# Fitting a nanobody to a carrier domain, mutation by mutation

How does a protein grip a surface that is both greasy and acidic? Hydrophobic side chains gain from being covered, but carboxylates give up their water reluctantly unless a polar partner replaces it. Our target, a carrier domain-containing protein from Nocardioidaceae, presents both kinds side by side across its helices and loops.

Every structure and outcome here is predicted by a model, and none is measured in an experiment.

The target sequence, possibly one domain of the protein: MTIDTTEATLDRVGEAITDVIGPDHSAGTLTADTLLFGSLPELDSLALVELITVLEDRFGFEMDEDDINAEVFESVGSLAEYVGAQLG

The starting nanobody: QVKLQESGGGLVQPGGSLRLSCASSVPISIFFSMGWYRQAPGKQRELVAGIILGTILQYADSVKGRFTISRDDAKNTVFLQMNSLTTEDTAVYYCNALLLRRRVYTEYWGQGTQVTVSS

Modelled complex:
């Protein structure tokens, strides 16, 4: 199965993050290399819970509890790769 | 039942240090996150430091470089080492934990411990 990490998926994941933590947070455009917990101080544990819910609703999947881990949530890119794999 | 108990607060001079402990009645490895919040009189409660997904450390900008969060799983305890304290750090400090089970998030709070930084 090819992982779907299209630019559209990356953009939609970035939009979900922005909706949870607010626009223009951390003064920059989110890219695949943006670290979720290094560059986005408002993304605390409660915001992460909200983000998971938003992603599940917008992309139509249920995130496995075993996949809720630091590797998946390392960066915008790693999260987008995970989301793309759930769609494929 | 999950219970969180803070200790280590007190009165300290500016520039001093304190170490807070949060003991959990259950293994801390089960929590989605654990961390410390603080609330000064007349202000909203704010995040100080957190451990998310077991390994991700997060700090408020105001405490970076001065505070260190850590954990000891064998003791079911999370710590907050607070160095270079200023009067702006005066607050009640609360331990917080989030448990995720079967897509339900449950939040637990300790009763708080007072930290007062004063000359």
């Amino acid at each position: 199965m090819t992982i779907d990490t299209t630019e559209a998926t990356l953009d939609r994941v970035g939009e979900a993050i922005t909706d949870v933590i607010g626009p223009d947070h951390s003064a920059g455009t989110l890219t695949a290399d943006t670290l979720l917990f290094g560059s986005l101080p408002e993304l605390d544990s409660l915001a992460l819970v909200e983000l998971i819910t938003v992603l599940e609703d917008r992309f139509g999947f249920e995130m496995d509890e075993d996949d809720i881990n630091a590797e998946v949530f390392e960066s915008v890119g790693s999260l987008a790769e995970y989301v793309g794999a759930q769609l494929g | 039942q999950v219970k969180l108990q803070e200790s280590g607060g007190g009165l300290v001079q500016p520039g001093g240090s304190l170490r807070l402990s949060c003991a959990s009645s259950v293994p801390i490895s089960i929590f989605f996150s654990m961390g410390w919040y603080r609330q000064a009189p007349g202000k909203q409660r704010e995040l100080v430091a957190g451990i998310i997904l077991g390994t991700i450390l997060q700090y408020a900008d105001s405490v970076k470089g001065r505070f260190t969060i850590s954990r000891d799983d064998a003791k079911n305890t999370v710590f907050l080492q607070m160095n270079s304290l200023t009067t702006e750090d005066t607050a009640v400090y609360y331990c917080n934990a989030l448990l995720l089970r079967r897509r339900v998030y449950t939040e637990y709070w300790g009763q708080g411990t007072q930290v007062t930084v004063s000359s």

Numbering runs sequentially along each chain, with no antibody scheme. The nanobody meets the target with three loops: CDR1 (around position 32), CDR2 (the 50s) and CDR3 (around 100). A script chooses the mutations, and each variant is built from and compared with the best design so far, the baseline. Mutations are always in the nanobody.

## F32L and G54E

What happens when a ring becomes a leucine and a glycine becomes an acid? F32 touches target S45, L48, V49, I52 and I68, while G54 has no stable partner.

Predicted binding is stronger, and this becomes the baseline. L32 touches only target L48, and E54 makes no lasting contact. Nanobody R103 leaves target E62 and E65, settles against E56 and adds a salt bridge to D57. That rearrangement may explain the gain, though neither mutation can be credited alone.

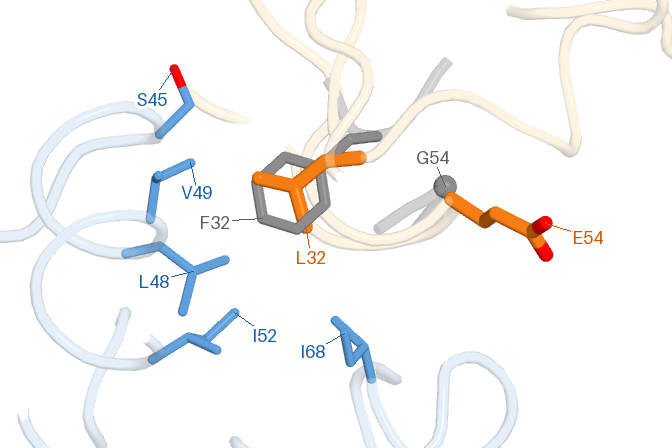
F32L and G54E with target S45, L48, V49, I52 and I68, showing old side chains in gray, new ones in orange and target residues in blue. These views use one predicted model apiece and draw its polar contacts as dashes; some don't hold up in repeat predictions, and the text doesn't count them.

## L98I and Y105F

Does CDR3 notice a shifted branch and a missing hydroxyl? L98 rests on target S45 and L46, and Y105 on L46 and V49.

The score is about level, so the baseline stays. I98 adds target V49, while F105 trades target L46 for I52. Nanobody R103 returns to its earlier partners, so gains and losses may cancel.

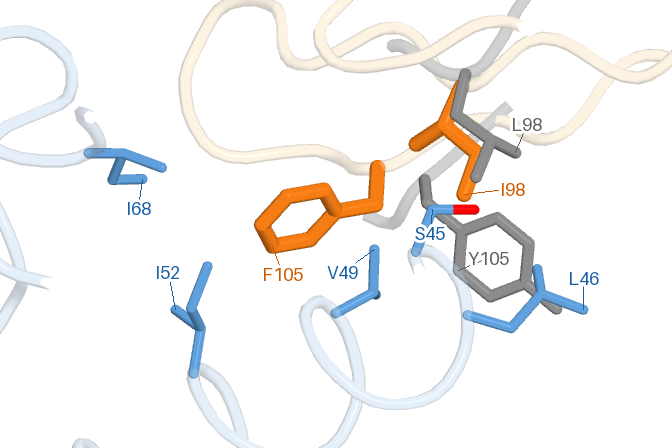
L98I and Y105F beside target S45, L46, V49 and I52.

## L53W and Q58L

How does a greasier CDR2 fare? L53 nestles among target L48, I68, N69, A70 and F73, and Q58 hydrogen-bonds to the target's L43 backbone.

The calculation disfavors the pair. W53 adds target F37 and a hydrogen bond to the I68 backbone, while L58 lies against F37 and D44. Losing the L43 bond and the bridge from R103 to target D57 may outweigh these additions.

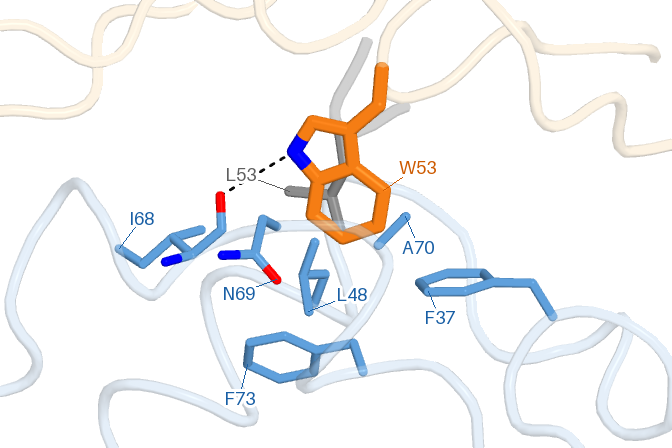
L53W among target F37, L48, I68 and F73.

## I52Y and R102Y

What do two tyrosines bring? Nanobody I52 contacts target F37, D44 and S45, and R102 forms a salt bridge with target E62.

Predicted binding is weaker. Y52 keeps the same partners, and Y102 hydrogen-bonds through its backbone to target E65. Salt bridges to target E62 and D57 disappear, as does the bond to L43, which plausibly accounts for the decline.

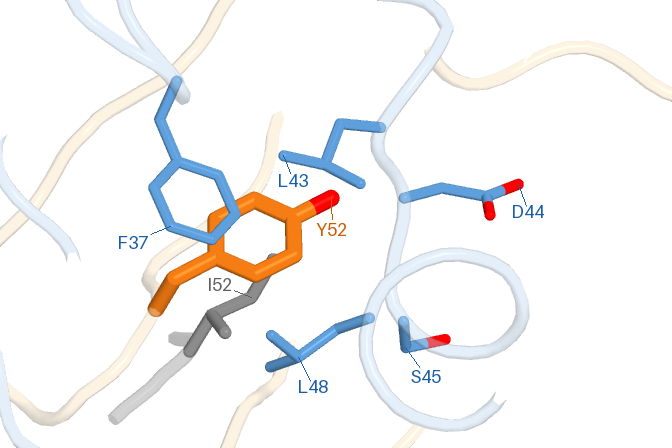
I52Y near target F37, D44 and S45.

## L32V and Y105N

What if two side chains shrink? L32 leans on target L48, and Y105 on target L46 and V49.

The calculation has no clear preference, and the baseline is kept. V32 only grazes target V49 and I68. N105 still meets V49, now joined by nanobody L100, which may make up for the missing ring.

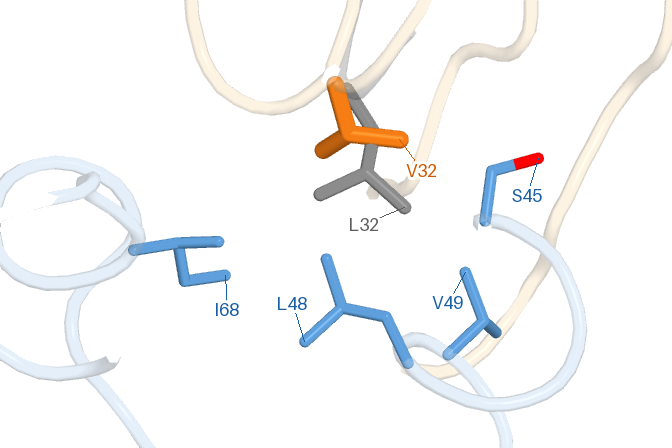
L32V with target L48, V49 and I68.

## S33L and I52A

Can bulk move from one loop to another? S33 brushes target S45, while nanobody I52 covers target F37, D44 and S45.

Predicted binding is essentially unchanged, so neither mutation is adopted. The pose shifts, with L33 covering target D44, S45 and L48 and A52 retaining only F37. The leucine seems to take over what the alanine gives up.

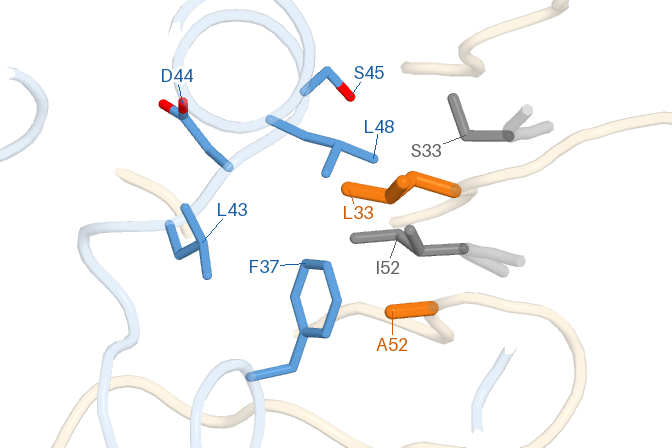
I52A and S33L beside target F37, D44, S45 and L48.

## I52S and Y105F

What follows when CDR2 gains a hydroxyl and CDR3 loses one? Nanobody I52 sits against target F37, D44 and S45, and Y105 against target L46 and V49.

This variant is far inferior by the score. The model cannot place it reliably, leaving no contacts to interpret. Since Y105F is tolerated alongside L98I, suspicion falls on the small, polar serine, which has no L33 to compensate for it.

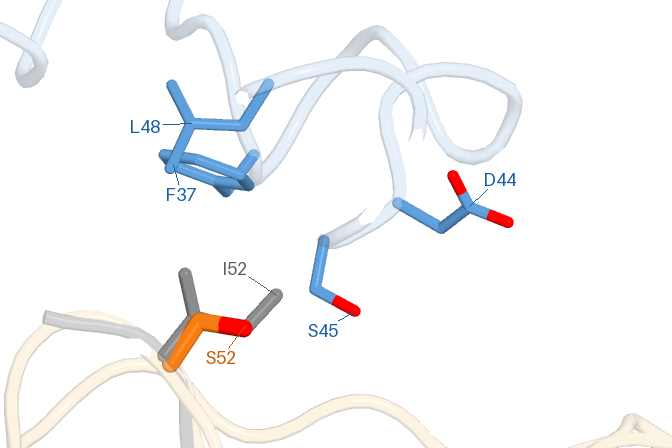
I52S with target F37, D44, S45 and L48.

## L32Y and L53V

How does the site respond when one leucine grows and another shrinks? Both touch target L48, and L53 also reaches I68, N69, A70 and F73.

Predicted binding is much weaker. Y32 contacts target S45 and V49 and hydrogen-bonds to the S45 backbone, but V53 keeps only target I68. Valine is probably too short to fill that hydrophobic patch.

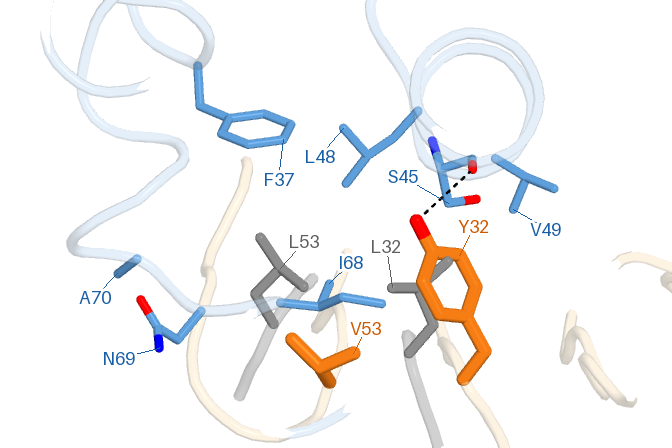
L53V and L32Y near target S45, L48, V49 and I68.

## S33K, L53Q and R103L

What does redistributing charge and polarity do? S33 lightly touches target S45, L53 occupies the patch around target L48 and F73, and R103 pairs with target E56 and D57.

The calculation strongly disfavors this variant and finds no dependable binding geometry. Chemistry suggests several causes: a crowded lysine, an amide on a greasy surface, and acids deprived of their positive partner.

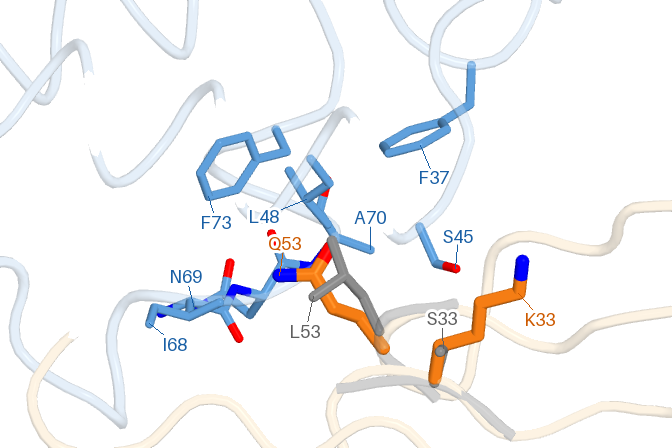
L53Q and S33K, with the variant laid onto the baseline's pose, beside target S45, L48, I68 and F73.

## L53I and R103Y

Can an isomer replace leucine while a ring replaces arginine? L53 contacts target L48, I68, N69, A70 and F73, and R103 bridges to target E56 and D57.

The result is inferior by the score. I53 loses target I68 and A70, and Y103 merely skims target E62. Both poorer shape matching and the missing charge could contribute.

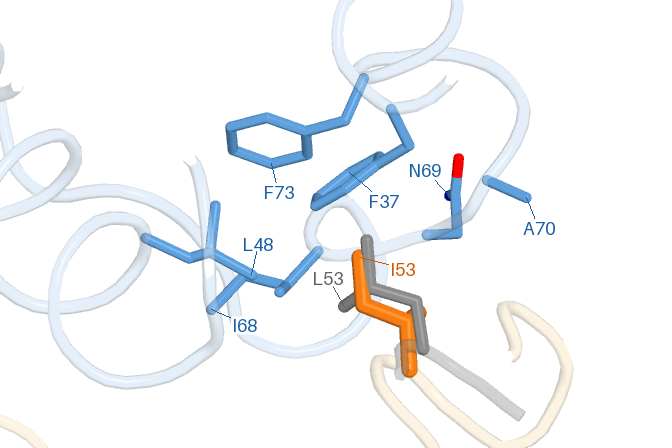
L53I among target L48, I68, N69, A70 and F73.

## L32F and I56K

What if the original phenylalanine returns alongside a new lysine? L32 touches target L48, and I56 lies on target F37 and A70.

Predicted binding weakens. F32 spreads over target S45, L48, V49 and I68, and K56 keeps the isoleucine's partners. The cost may come from placing a charge beside nonpolar groups, or from R103 losing target D57.

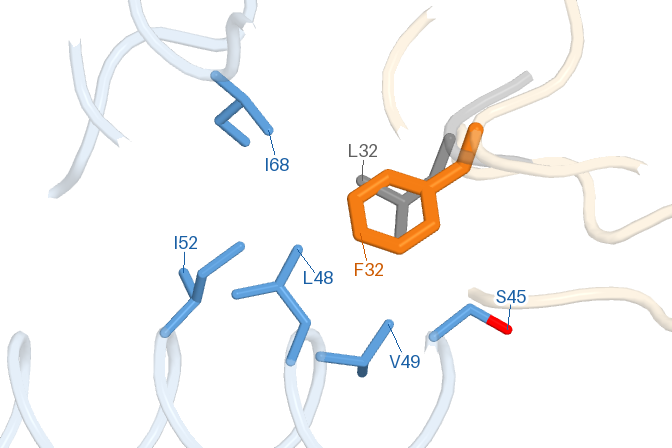
L32F beside target S45, L48, V49 and I68.

## L32W, L53F and Q58W

How do three aromatic rings fit? L32 meets target L48, L53 fills the neighboring patch, and Q58 bonds to the target's L43 backbone.

They are heavily disfavored by the calculation. W32 adds target V49, I52 and I68, F53 adds F37, and W58 touches D44 and bonds to the P41 backbone. R103 again loses target D57, but the contacts alone do not explain so large a drop.

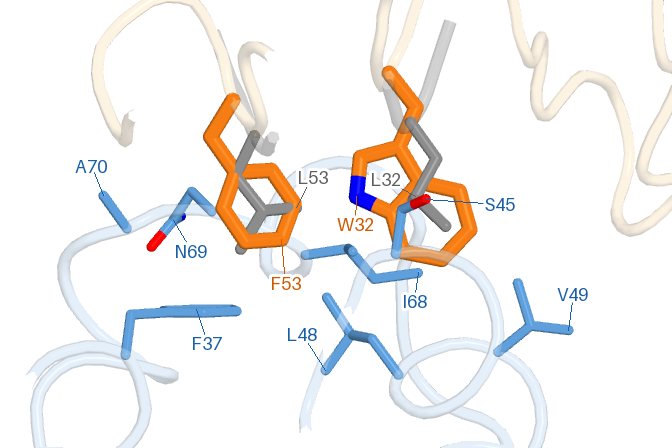
L53F and L32W with target F37, L48, V49 and I68.

## Q58M, R103K and Y105H

What comes of combining methionine, lysine and histidine? Q58 bonds to the backbone of target L43, R103 pairs with target E56 and D57, and Y105 covers target L46 and V49.

The trio is superior by the score and becomes the baseline. M58 rests on target D44, K103 preserves both salt bridges, and H105 shares target V49 with nanobody L100. New packing with the charge pairs intact is a plausible reason, though the individual effects are unresolved.

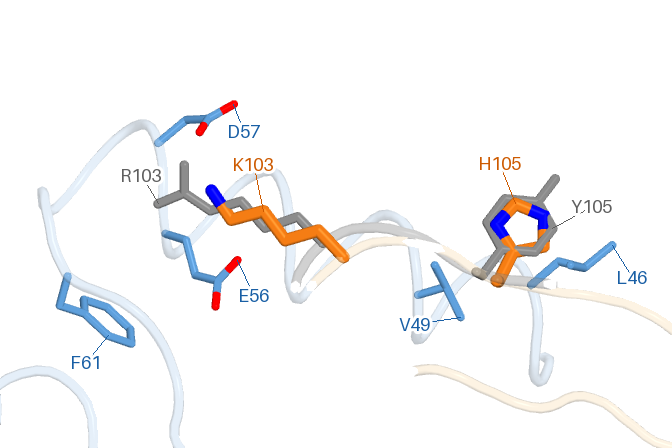
R103K and Y105H near target L46, V49, E56 and D57.

## L32F and M58Q

How do two starting residues behave in this new setting? At present L32 contacts target L48, and M58 contacts target D44.

Predicted binding is weaker with them restored. F32 broadens its footprint, but Q58 only brushes target F37, L43 and D44, without its former hydrogen bond. Nanobody I52, L53 and L98 each lose a partner, suggesting a less snug fit across the interface.

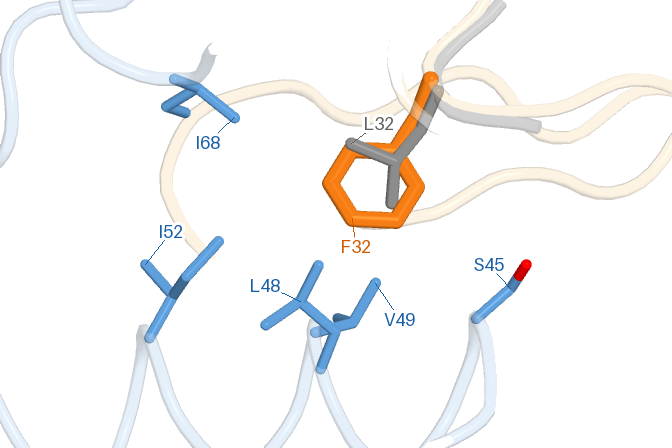
L32F with target S45, L48, V49, I52 and I68.

## R102N and K103Y

What happens when CDR3 gives up two positive charges? R102 hydrogen-bonds through its backbone to target E65, while K103 pairs with target E56 and D57.

The calculation disfavors the change. N102 keeps the backbone bond, which needs no particular side chain. Y103 lies against target E56 and E62 but cannot form salt bridges, making it the likelier source of the loss.

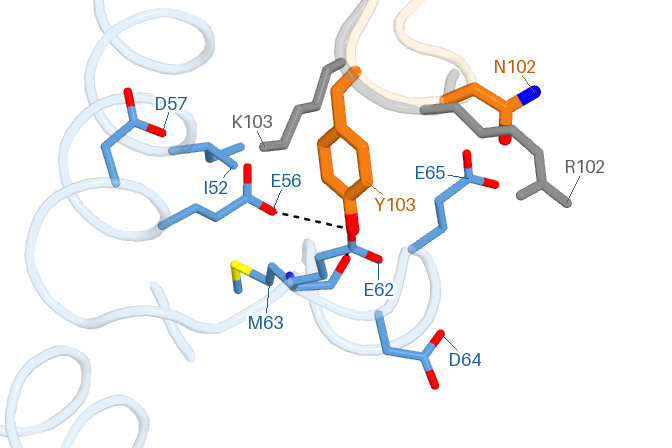
K103Y and R102N beside target E56, D57, E62 and E65.

## L53F and L100M

Do other hydrophobic shapes suit two leucine positions? L53 sits in the patch around target L48 and F73, and L100 touches target V49.

By the score, this variant is inferior. F53 adds target F37, and M100 adds target I52 and I68, while nanobody I52 loses target D44. The contacts offer no clear explanation, although earlier variants with a ring at 53 also fall behind.

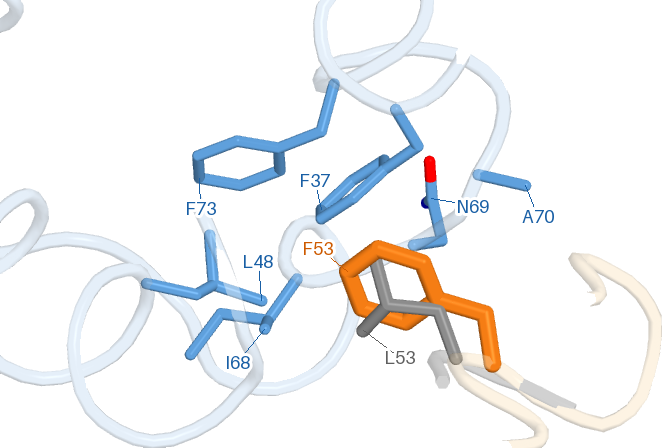
L53F among target F37, L48, I68 and F73.

## M58W and K103H

What if two flexible chains become rings? M58 leans on target D44, and K103 bridges to target E56 and D57.

Modelled binding is weaker. W58 hydrogen-bonds to the target's P41 backbone, and H103 hydrogen-bonds to target E56 and touches E62. Histidine is mostly uncharged at neutral pH, so it is probably a poor substitute for lysine beside these acids.

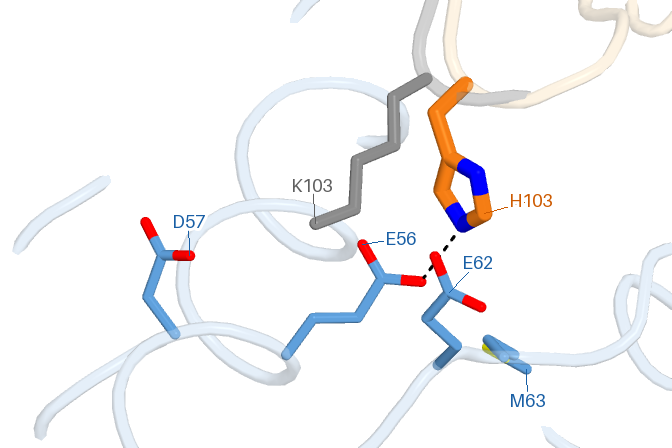
K103H near target E56, D57 and E62.

## L100F and K103R

How does a phenylalanine in CDR3 combine with the return of arginine? L100 touches only target V49, and K103 pairs with target E56 and D57.

The calculation favors this pair, which becomes the baseline. F100 spans target V49, I52 and I68, and R103 holds both salt bridges. The ring covers hydrophobic surface once touched by nanobody F32, a likely benefit, though arginine may also contribute.

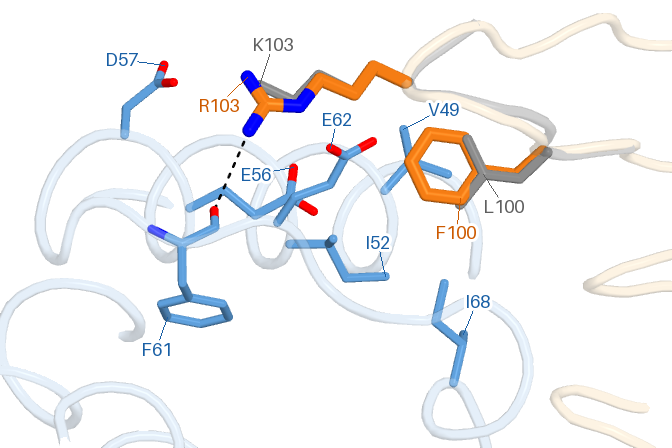
L100F and K103R with target V49, I52, E56, D57 and I68.

## L53W, T55Y and E107V

What do two rings in CDR2 and one less acid in CDR3 produce? L53 occupies its usual patch, T55 grazes target A70, and E107 rests on target L46.

Predicted binding is far weaker. W53 again reaches target F37 and bonds to the I68 backbone, while Y55 and V107 find no new partners. Nanobody L32, I56 and L98 lose target L48, A70 and L46 respectively, so the added bulk may be displacing other side chains.

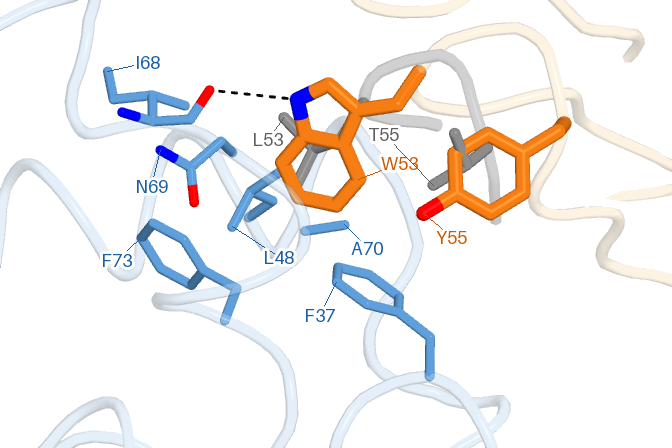
L53W and T55Y beside target F37, I68, A70 and F73.

## The design with F32L, G54E, Q58M, L100F and Y105H

The best design overall is the baseline reached with L100F and K103R: QVKLQESGGGLVQPGGSLRLSCASSVPISIFLSMGWYRQAPGKQRELVAGIILETILMYADSVKGRFTISRDDAKNTVFLQMNSLTTEDTAVYYCNALLFRRRVHTEYWGQGTQVTVSS

It carries five mutations, since position 103 is back to arginine. Its predicted binding is far stronger than that of the starting nanobody, and the interface is modelled with confidence.

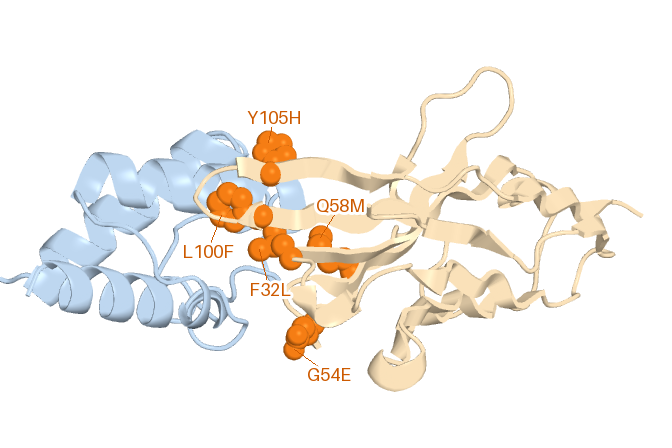
The whole final complex, with the target in pale blue, the nanobody in pale orange and side chains that differ from the start as orange spheres.

## What this target wants from a binder

The predictions favor closely fitted hydrophobic side chains with positive charge beside them. Leucine at nanobody position 53 suits the patch formed by target L48, I68, N69, A70 and F73. Every variant replacing it is disfavored, though each also carries other mutations. Nearby, nanobody I52 and I56 cover target F37, while L98 lies on target S45 and L46.

At position 103, the calculation prefers arginine or lysine facing target E56 and D57. The final model also pairs nanobody R101 with target E65. For covering target V49, I52 and I68, the favored arrangement is phenylalanine at 100 with a modest aliphatic residue at 32. Position 105 appears more permissive.

The predictions argue against rings at 32 or 53, an uncharged residue at 103, and shrinking position 52 without compensation. Above all, they caution against judging a side chain by how much it touches, because a larger residue can gain partners while others in the nanobody lose theirs.